The target was a group-specific protein from Vagococcus, and the sequence used may represent a single domain of it.

Target sequence: MLEQVKVAGTVILNQEDGHKKFLVRKENDQVEFVMTKVDNEYTSLACILNEFRDEVHLDTGNMELVELTSVYFGELKMPLFVFSLDEEKDSLDVEDSIFSWEDPKTLREILENFEISGVPYLS

The starting design was a 94-residue minibinder: GMEELLKKASEFLDNLGGSSEPYRELVRKFVESGMDDPRAQRRFWLQFMKIAAEKGVEKIYDDELAMEAYLNSPNDTLEEAMKKFFAALDKLKQ

Computed backbone of the complex, before any changes:
Amino acid sequence: MLEQVKVAGTVILNQEDGHKKFLVRKENDQVEFVMTKVDNEYTSLACILNEFRDEVHLDTGNMELVELTSVYFGELKMPLFVFSLDEEKDSLDVEDSIFSWEDPKTLREILENFEISGVPYLS
Amino acid sequence: GMEELLKKASEFLDNLGGSSEPYRELVRKFVESGMDDPRAQRRFWLQFMKIAAEKGVEKIYDDELAMEAYLNSPNDTLEEAMKKFFAALDKLKQ
């Protein structure tokens, strides 16, 4: 039985003043993680990296993968990849209006619609 | 032990092609952070997966297998996680 597989991602932007922002997708007044479909040609991690590179226009080479967990969005289970990016290493211009850098307070809103199913690896 | 696994990981990534610099930098940071430190081990593993994904997306192992091994074994040492990963890869090549 084949189910549609999706992958979610976000980027924590470490700003020079010590503040953090994170990358979201905003559509029709809803704030979500960046998400894309996973087809059979590419792995989940590759698909989200491609989305960041091709649609968000980030230099994925400057990003560090810092967290991996699983989340539920409704009935749909998907991996969530969290990356870190230092402001001085990449362009911060998000040319597409559906992507934006948001404050951590916005993350609370996203988490109300997603259920994290994995245990964070914080040793 | 760990030295053998780091060498195996290097060979795996070299076979995917591209520059060896990202992995060499990753190992340098890992050694400097303390190879027995659980936080350093976790950071190494996550970044290893990212490097592999960038080198050969369509030729890479099923990362869902690697994710499940990592997520289902939160108390595994990096050595144990790497052994499971390469064992899974060997099965896929059969």
């Amino acid at each position: 039985m084949l189910e549609q597989v999706k992958v979610a991602g976000t980027v924590i932007l470490n700003q020079e003043d010590g503040h953090k922002k994170f990358l979201v997708r905003k559509e029709n007044d809803q704030v979500e993680f960046v998400m894309t479909k996973v087809d059979n040609e590419y792995t989940s991690l590759a698909c989200i990296l491609n989305e960041f590179r091709d649609e968000v226009h980030l230099d994925t080479g400057n990003m560090e993968l810092v967290e991996l967990t699983s989340v539920y969005f409704g009935e749909l289970k998907m991996p969530l990849f969290v990356f870190s990016l230092d402001e001085e290493k990449d362009s911060l211009d998000v040319e597409d209006s559906i992507f934006s850098w948001e404050d951590p307070k916005t993350l609370r809103e996203i988490l109300e619609n997603f259920e994290i199913s994995g245990v964070p690896y914080l040793s | 032990g760990m030295e053998e696994l780091l060498k195996k990981a290097s060979e795996f990534l070299d076979n995917l092609g591209g520059s060896s610099e990202p992995y060499r930098e990753l190992v340098r940071k890992f050694v400097e952070s303390g190879m027995d430190d659980p936080r350093a081990q976790r950071r190494f593993w996550l970044q290893f997966m990212k490097i592999a994904a960038e080198k050969g997306v369509e030729k890479i192992y099923d990362d869902e297998l690697a994710m499940e091994a990592y997520l289902n074994s939160p108390n595994d040492t990096l050595e144990e996680a790497m052994k499971k990963f390469f064992a899974a890869l060997d099965k896929l090549k059969q």

The site centred on a target strand, E64 to S70, where acidic E64 and E67 lay among hydrophobic L65, V66 and L68. It extended to the target's loop and helix from V38 to L49 and to its loop from P120 to S123. All structures and binding outcomes described here were computed, with no experimental measurement behind them.

Initially, binder helix 3 paired R42 and R43 with target E67 and E64, rested L46 on the strand, and offered Q47 and K50 to the target backbone. From helix 4, M67 and L71 met target L68. Each candidate added several swaps at once to the running best, so individual contributions could only be inferred.

## Candidate 1: L71F, P74K

With L71F and P74K included, the binder was predicted to outbind the starting design. In helix 4, L71 had touched target L68 and Y121, whereas the phenylalanine lay against target L68 and T69. In the following loop, a proline with no lasting contact gave way to a lysine that formed a salt bridge with target E67. Either the broader aromatic surface or the added charge pair may have helped, and both swaps were carried forward.

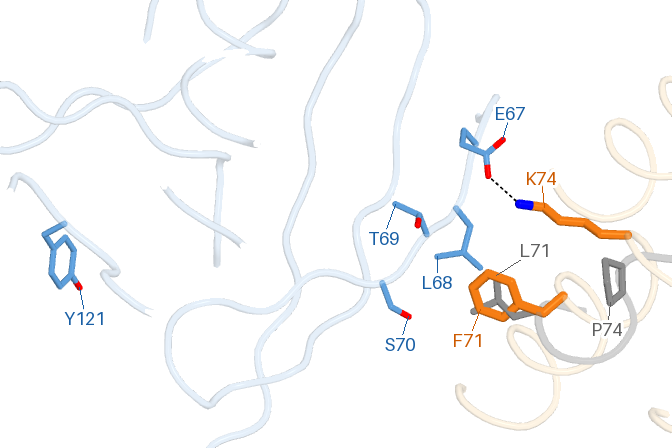
L71F and P74K are shown near target E67, L68, T69 and Y121, with old side chains gray, new ones orange and target residues blue. Throughout, dashed lines are the polar contacts of just the one model drawn; the discussion ignores those that don't recur across predictions.

## Candidate 2: L46I, V57Y, K74H

Once L46I, V57Y and K74H were introduced, the design became a far weaker binder in the model and was discarded. No reliable pose emerged, leaving only the old contacts to interpret. Histidine, being mostly neutral, would poorly replace K74 opposite target E67, and branched isoleucine might fit target L65 and V66 less well than L46 had. Loop residue V57 had only grazed the target.

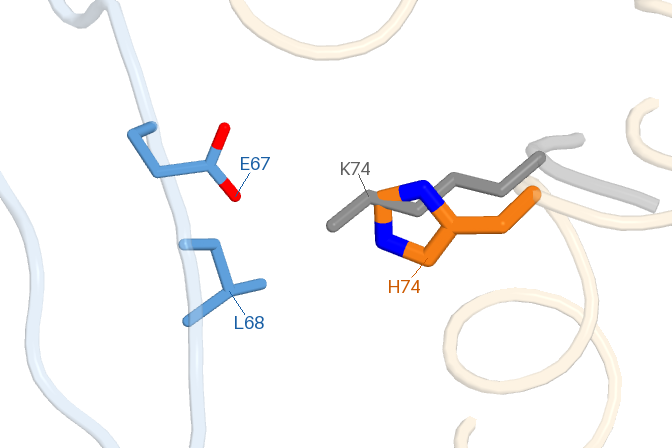
K74H is overlaid on the earlier pose beside target E67 and L68.

## Candidate 3: L46R, D63L, K74M

For predicted binding, the combination of L46R, D63L and K74M was very harmful, and the running best stood. The binder could not be placed with confidence. Arginine would bring charge against hydrophobic target L65 and V66, leucine could not reproduce the hydrogen bonds from D63 to target S44, and methionine could not form a salt bridge with target E67.

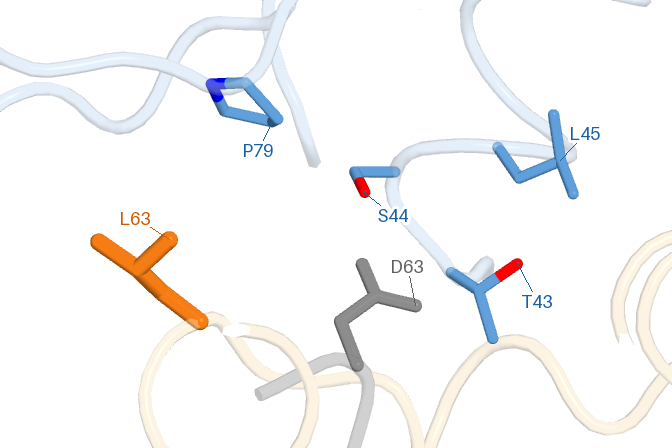
D63L is superimposed on the earlier pose near target T43, S44 and L45.

## Candidate 4: R42N, R43V

As long as it carried R42N and R43V, the binder was expected to fall far short of the running best. Its position on the target became uncertain. In the running best, R42 only brushed target E67, but R43 formed a salt bridge with target E64. Removing positive charge from helix 3 plausibly spoiled its match to the acidic strand.

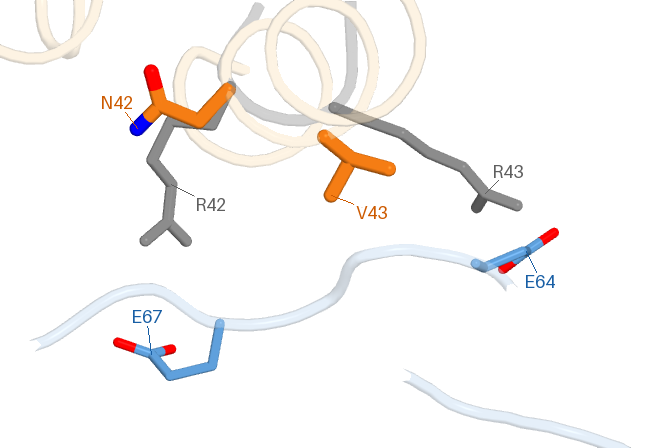
R42N and R43V appear with target E64 and E67.

## Candidate 5: R42K, K50T, K59H

Once R42K, K50T and K59H were made, predicted binding became much weaker, with no dependable pose. K50 had reached past target L49 to hydrogen-bond with the backbone of target T60 and M63, a distance threonine probably could not span. K59, in helix 4, had leaned on target Y42. R42K preserved the charge, although that did not establish that it was harmless.

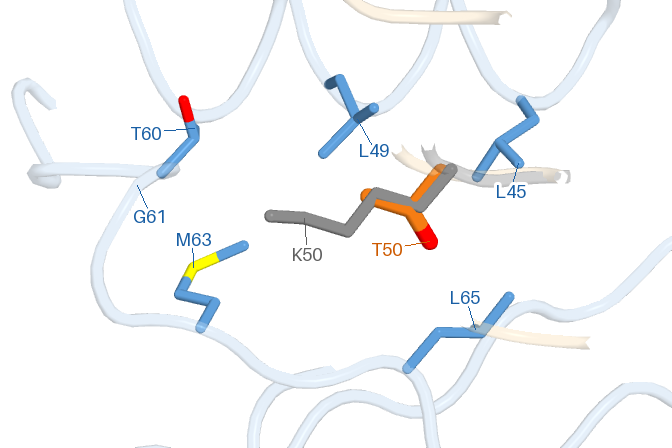
K50T is shown among target L49, T60, M63 and L65.

## Candidate 6: K50M, M67Y, Y70N

For modelled binding, K50M, M67Y and Y70N were together severely damaging. No convincing complex was obtained. Methionine kept much of the length of K50 but lacked the amine that bonded to the target backbone. In helix 4, tyrosine may have crowded the place of M67 against target L68 and P79, while asparagine removed the ring that Y70 had laid on target L68.

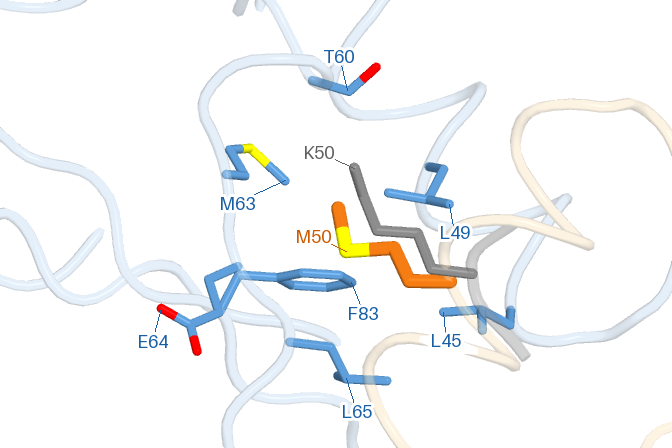
K50M is shown with target L49, T60, M63 and F83.

## Candidate 7: D62F, N75G, A81V

With D62F, N75G and A81V in place, the binder was predicted to outbind the running best. None of these positions had held a steady contact before. F62 in helix 4 now covered target T43 and L45, G75 in the loop made a backbone hydrogen bond with target S123, and V81 in helix 5 met target L122. Binder L46 and K50 also broadened their packing.

The gain may have come from covering hydrophobic surface on both flanks of the strand, with glycine letting the loop bend toward the target. All three swaps were retained.

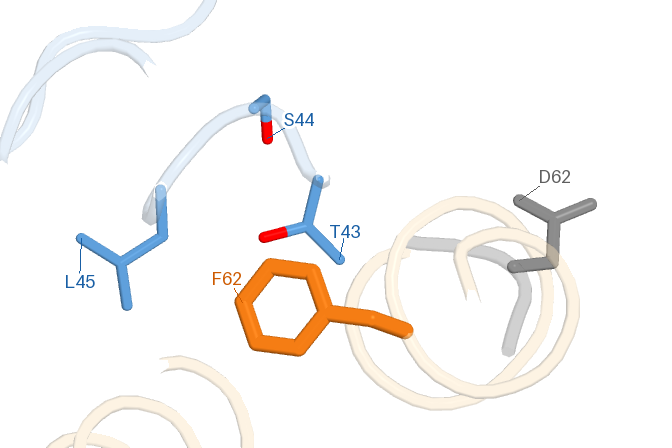
D62F is shown beside target T43, S44 and L45.

## Candidate 8: P38A, F71L, L78I

Once P38A, F71L and L78I were introduced, the design became a much weaker predicted binder and was set aside. L71 kept target L68 and T69 but exchanged target Y121 for P120. A38 remained marginal, and I78 settled against target L122. Elsewhere, K50 lost its packing on target L49 and its bond to target T60, losses that perhaps outweighed the new contacts along the target loop.

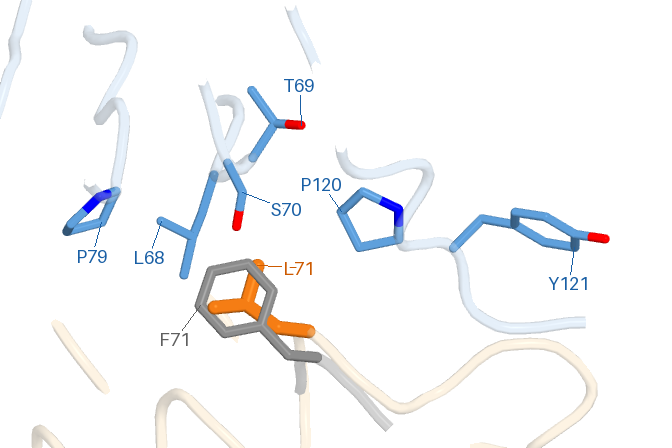
F71L appears with target L68, T69, P120 and Y121.

## Candidate 9: K50L, F71L, S73E

For computed binding, the set of K50L, F71L and S73E was harmful. L50 still lay against target L49 and L65 but could not hydrogen-bond to target T60 and M63, suggesting that packing alone did not replace lysine. L71 lost target Y121, and loop residue E73 gave up the hydrogen bonding that serine had made with target L122. The running best was unchanged.

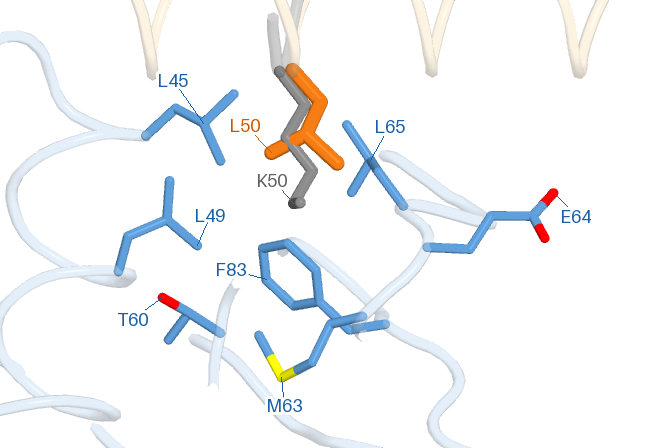
K50L is shown among target L49, T60, M63 and L65.

## Candidate 10: R43F, M49I, Y70W

As long as R43F, M49I and Y70W were included, the binder was expected to underperform the running best. F43 touched target E64 without the former salt bridge, and I49 gained contact with target L65. W70 preserved the hydrogen bond to the backbone of target L68 but lost target Y121. Binder L46 also lost part of its hold on the strand, so the added hydrophobicity apparently did not improve the fit.

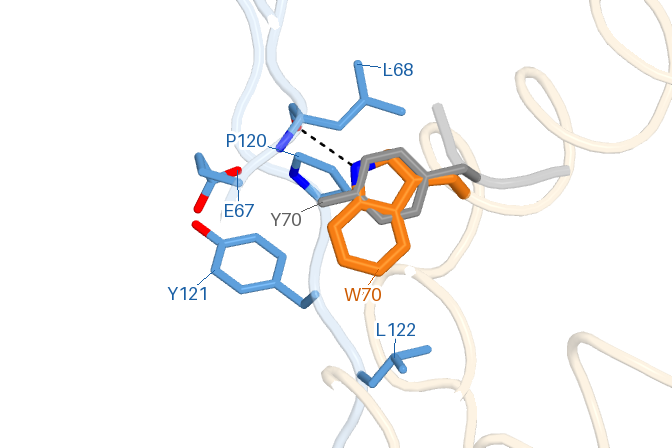
Y70W is shown near target L68, Y121 and L122.

## Candidate 11: E58N, F71W, T77V

Once E58N, F71W and T77V were added, modelled binding became far weaker. The two loop positions had little contact before or after. W71 reached target V119 and P120 in place of Y121, while binder M67 lost target F81 and binder Y70 lost target Y121. The larger ring may have disturbed its neighbours, and the swaps were not kept.

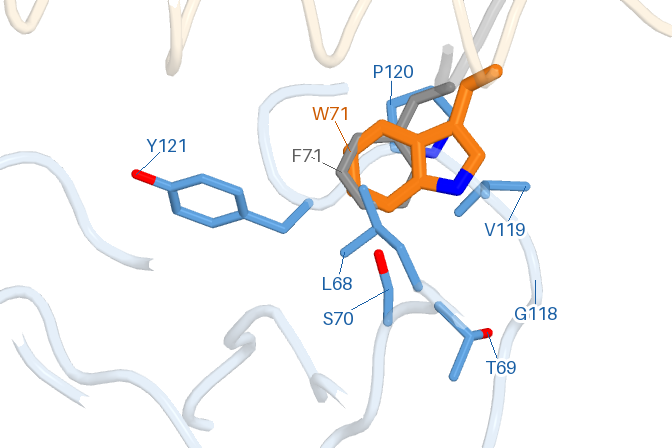
F71W appears with target L68, T69, V119, P120 and Y121.

## Candidate 12: Q47E, G75A, D76N

For predicted binding, Q47E, G75A and D76N were jointly very harmful. Q47 had rested on target E64 and hydrogen-bonded to the backbone of target L65. Glutamate lost that bond and placed a negative charge beside target E64, where repulsion was likely. In the loop, A75 lost the backbone bond to target S123, and N76 made no lasting contact.

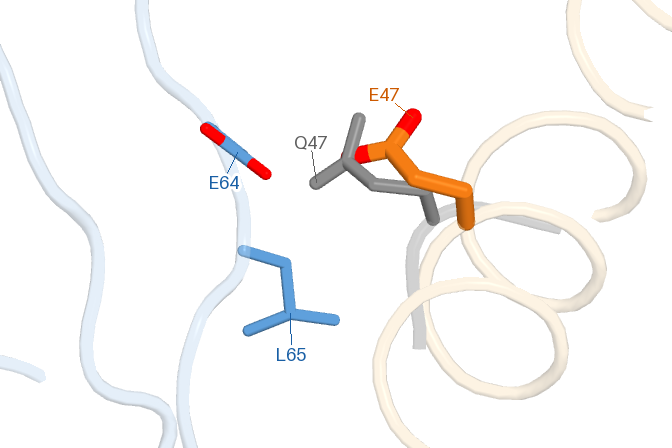
Q47E is shown beside target E64 and L65.

## Candidate 13: E58S, E64K, L65A

With E58S, E64K and L65A included, the binder was predicted to bind more tightly than the running best, which it replaced. S58, like the glutamate before it, only grazed target T43. The binder's own positions 64 and 65, in helix 4, had no steady target contact in either form. Binder M49 gained packing on target L68, while K59 and D63 lost hydrogen bonds to target Y42 and S44, respectively. These contacts did not explain the improvement.

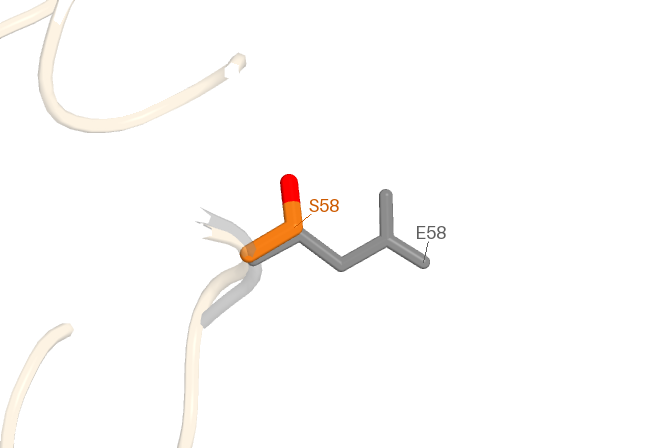
E58S is shown with no target residue near enough to be drawn.

## Candidate 14: Q47H, K59W, F71W

Once Q47H, K59W and F71W were introduced, predicted binding became far weaker, and no trustworthy pose remained. K59 had stretched along target N40 to T43 and hydrogen-bonded to the backbone of target D39, an arrangement that a rigid tryptophan was unlikely to copy. Histidine may have missed the bond from Q47 to target L65, and W71 again added bulk where phenylalanine had fitted.

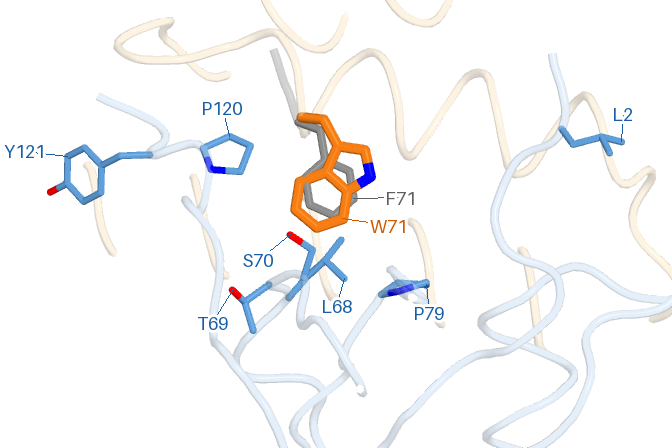
F71W is shown with target L68, T69, P79 and Y121.

## Candidate 15: D63E, M67Q, G75N

For computed binding, the combination of D63E, M67Q and G75N was strongly detrimental. The binder shifted on the target, and E63 gained hydrogen bonds to target S44. However, Q67 left the hydrophobic patch of target L68, P79 and F81 for target Y121 and L122, and N75 lost the bond to target S123. A polar amide probably suited that patch less well than methionine.

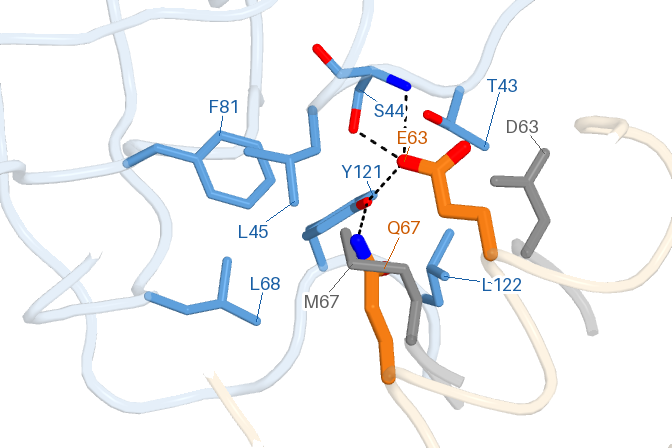
M67Q and D63E appear with target S44, L68, F81, Y121 and L122.

## Candidate 16: E54G, K59T

As long as it carried E54G and K59T, the binder was expected to trail the running best by a wide margin. T59 merely brushed target T43, giving up the lysine's long contact with that loop, and binder F62 lost target L45. E54 had made only glancing contacts, but glycine could have destabilised helix 3. A regained bond from D63 to target S44 evidently did not compensate.

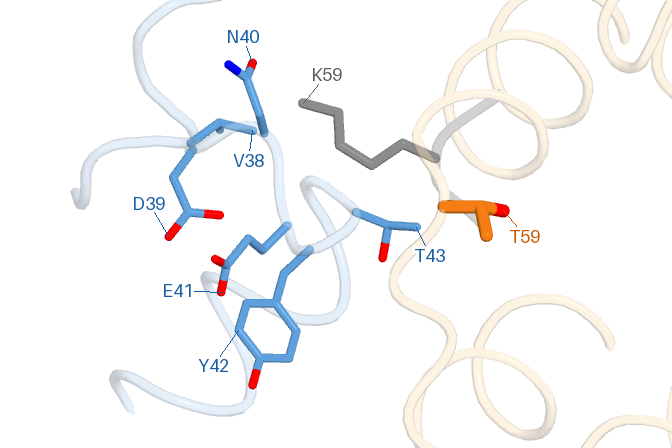
K59T is shown beside target V38 through T43.

## Candidate 17: R42M, R43V, V81Y

Once R42M, R43V and V81Y were made, the design became a far weaker binder in the model, with no reliable placement. The uncharged replacements could not keep the arginines' salt bridges to target E67 and E64. Tyrosine may also have been too large where V81 had met target L122. The running best was retained.

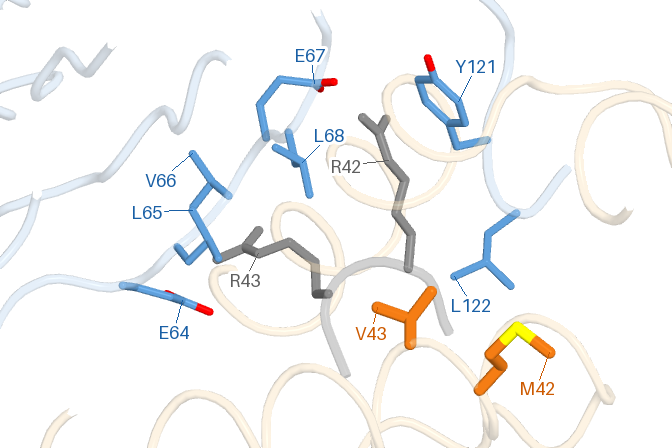
R42M and R43V are overlaid on the earlier pose near target E64, V66, E67 and L122.

## The resulting design

Candidate 13 was the best design overall, carrying E58S, D62F, E64K, L65A, L71F, P74K, N75G and A81V. It was predicted to bind far better than the start, through a confidently modelled interface.

Final sequence: GMEELLKKASEFLDNLGGSSEPYRELVRKFVESGMDDPRAQRRFWLQFMKIAAEKGVSKIYFDKAAMEAYFNSKGDTLEEVMKKFFAALDKLKQ

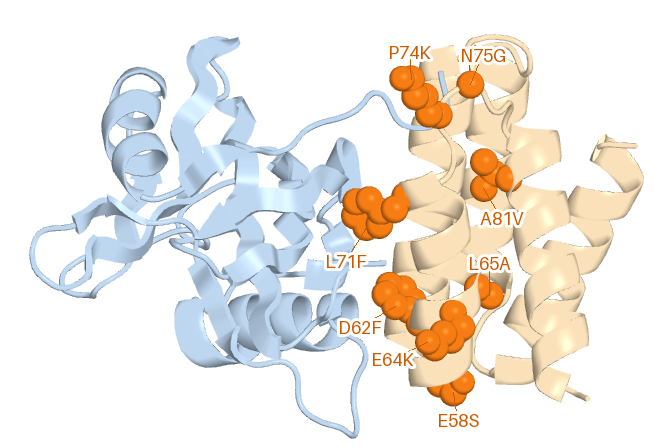
The final complex is shown with the target pale blue, the binder pale orange and side chains that differ from the start as orange spheres.

Although no swap was tested alone, the predictions favoured a consistent pattern. In helix 3, they favoured arginines at 42 and 43 opposite target E67 and E64, leucine at 46 on the strand, and a neutral amide at 47. Long lysines were preferred at 50 and 59, where they combined packing with hydrogen bonds to the target backbone.

On the target's hydrophobic surfaces, the predictions favoured F62 over target L45, flexible M67 against target L68, P79 and F81, the single rings of Y70 and F71 around target L68 and Y121, and compact V81 on target L122. Small loop residues, S73 and G75, suited backbone pairing with target L122 and S123. The changes to avoid, by these predictions, were removing the arginines, shortening or neutralising the lysines, placing an acid beside target E64, making positions 46 or 67 polar, and enlarging 70 or 71 to tryptophan.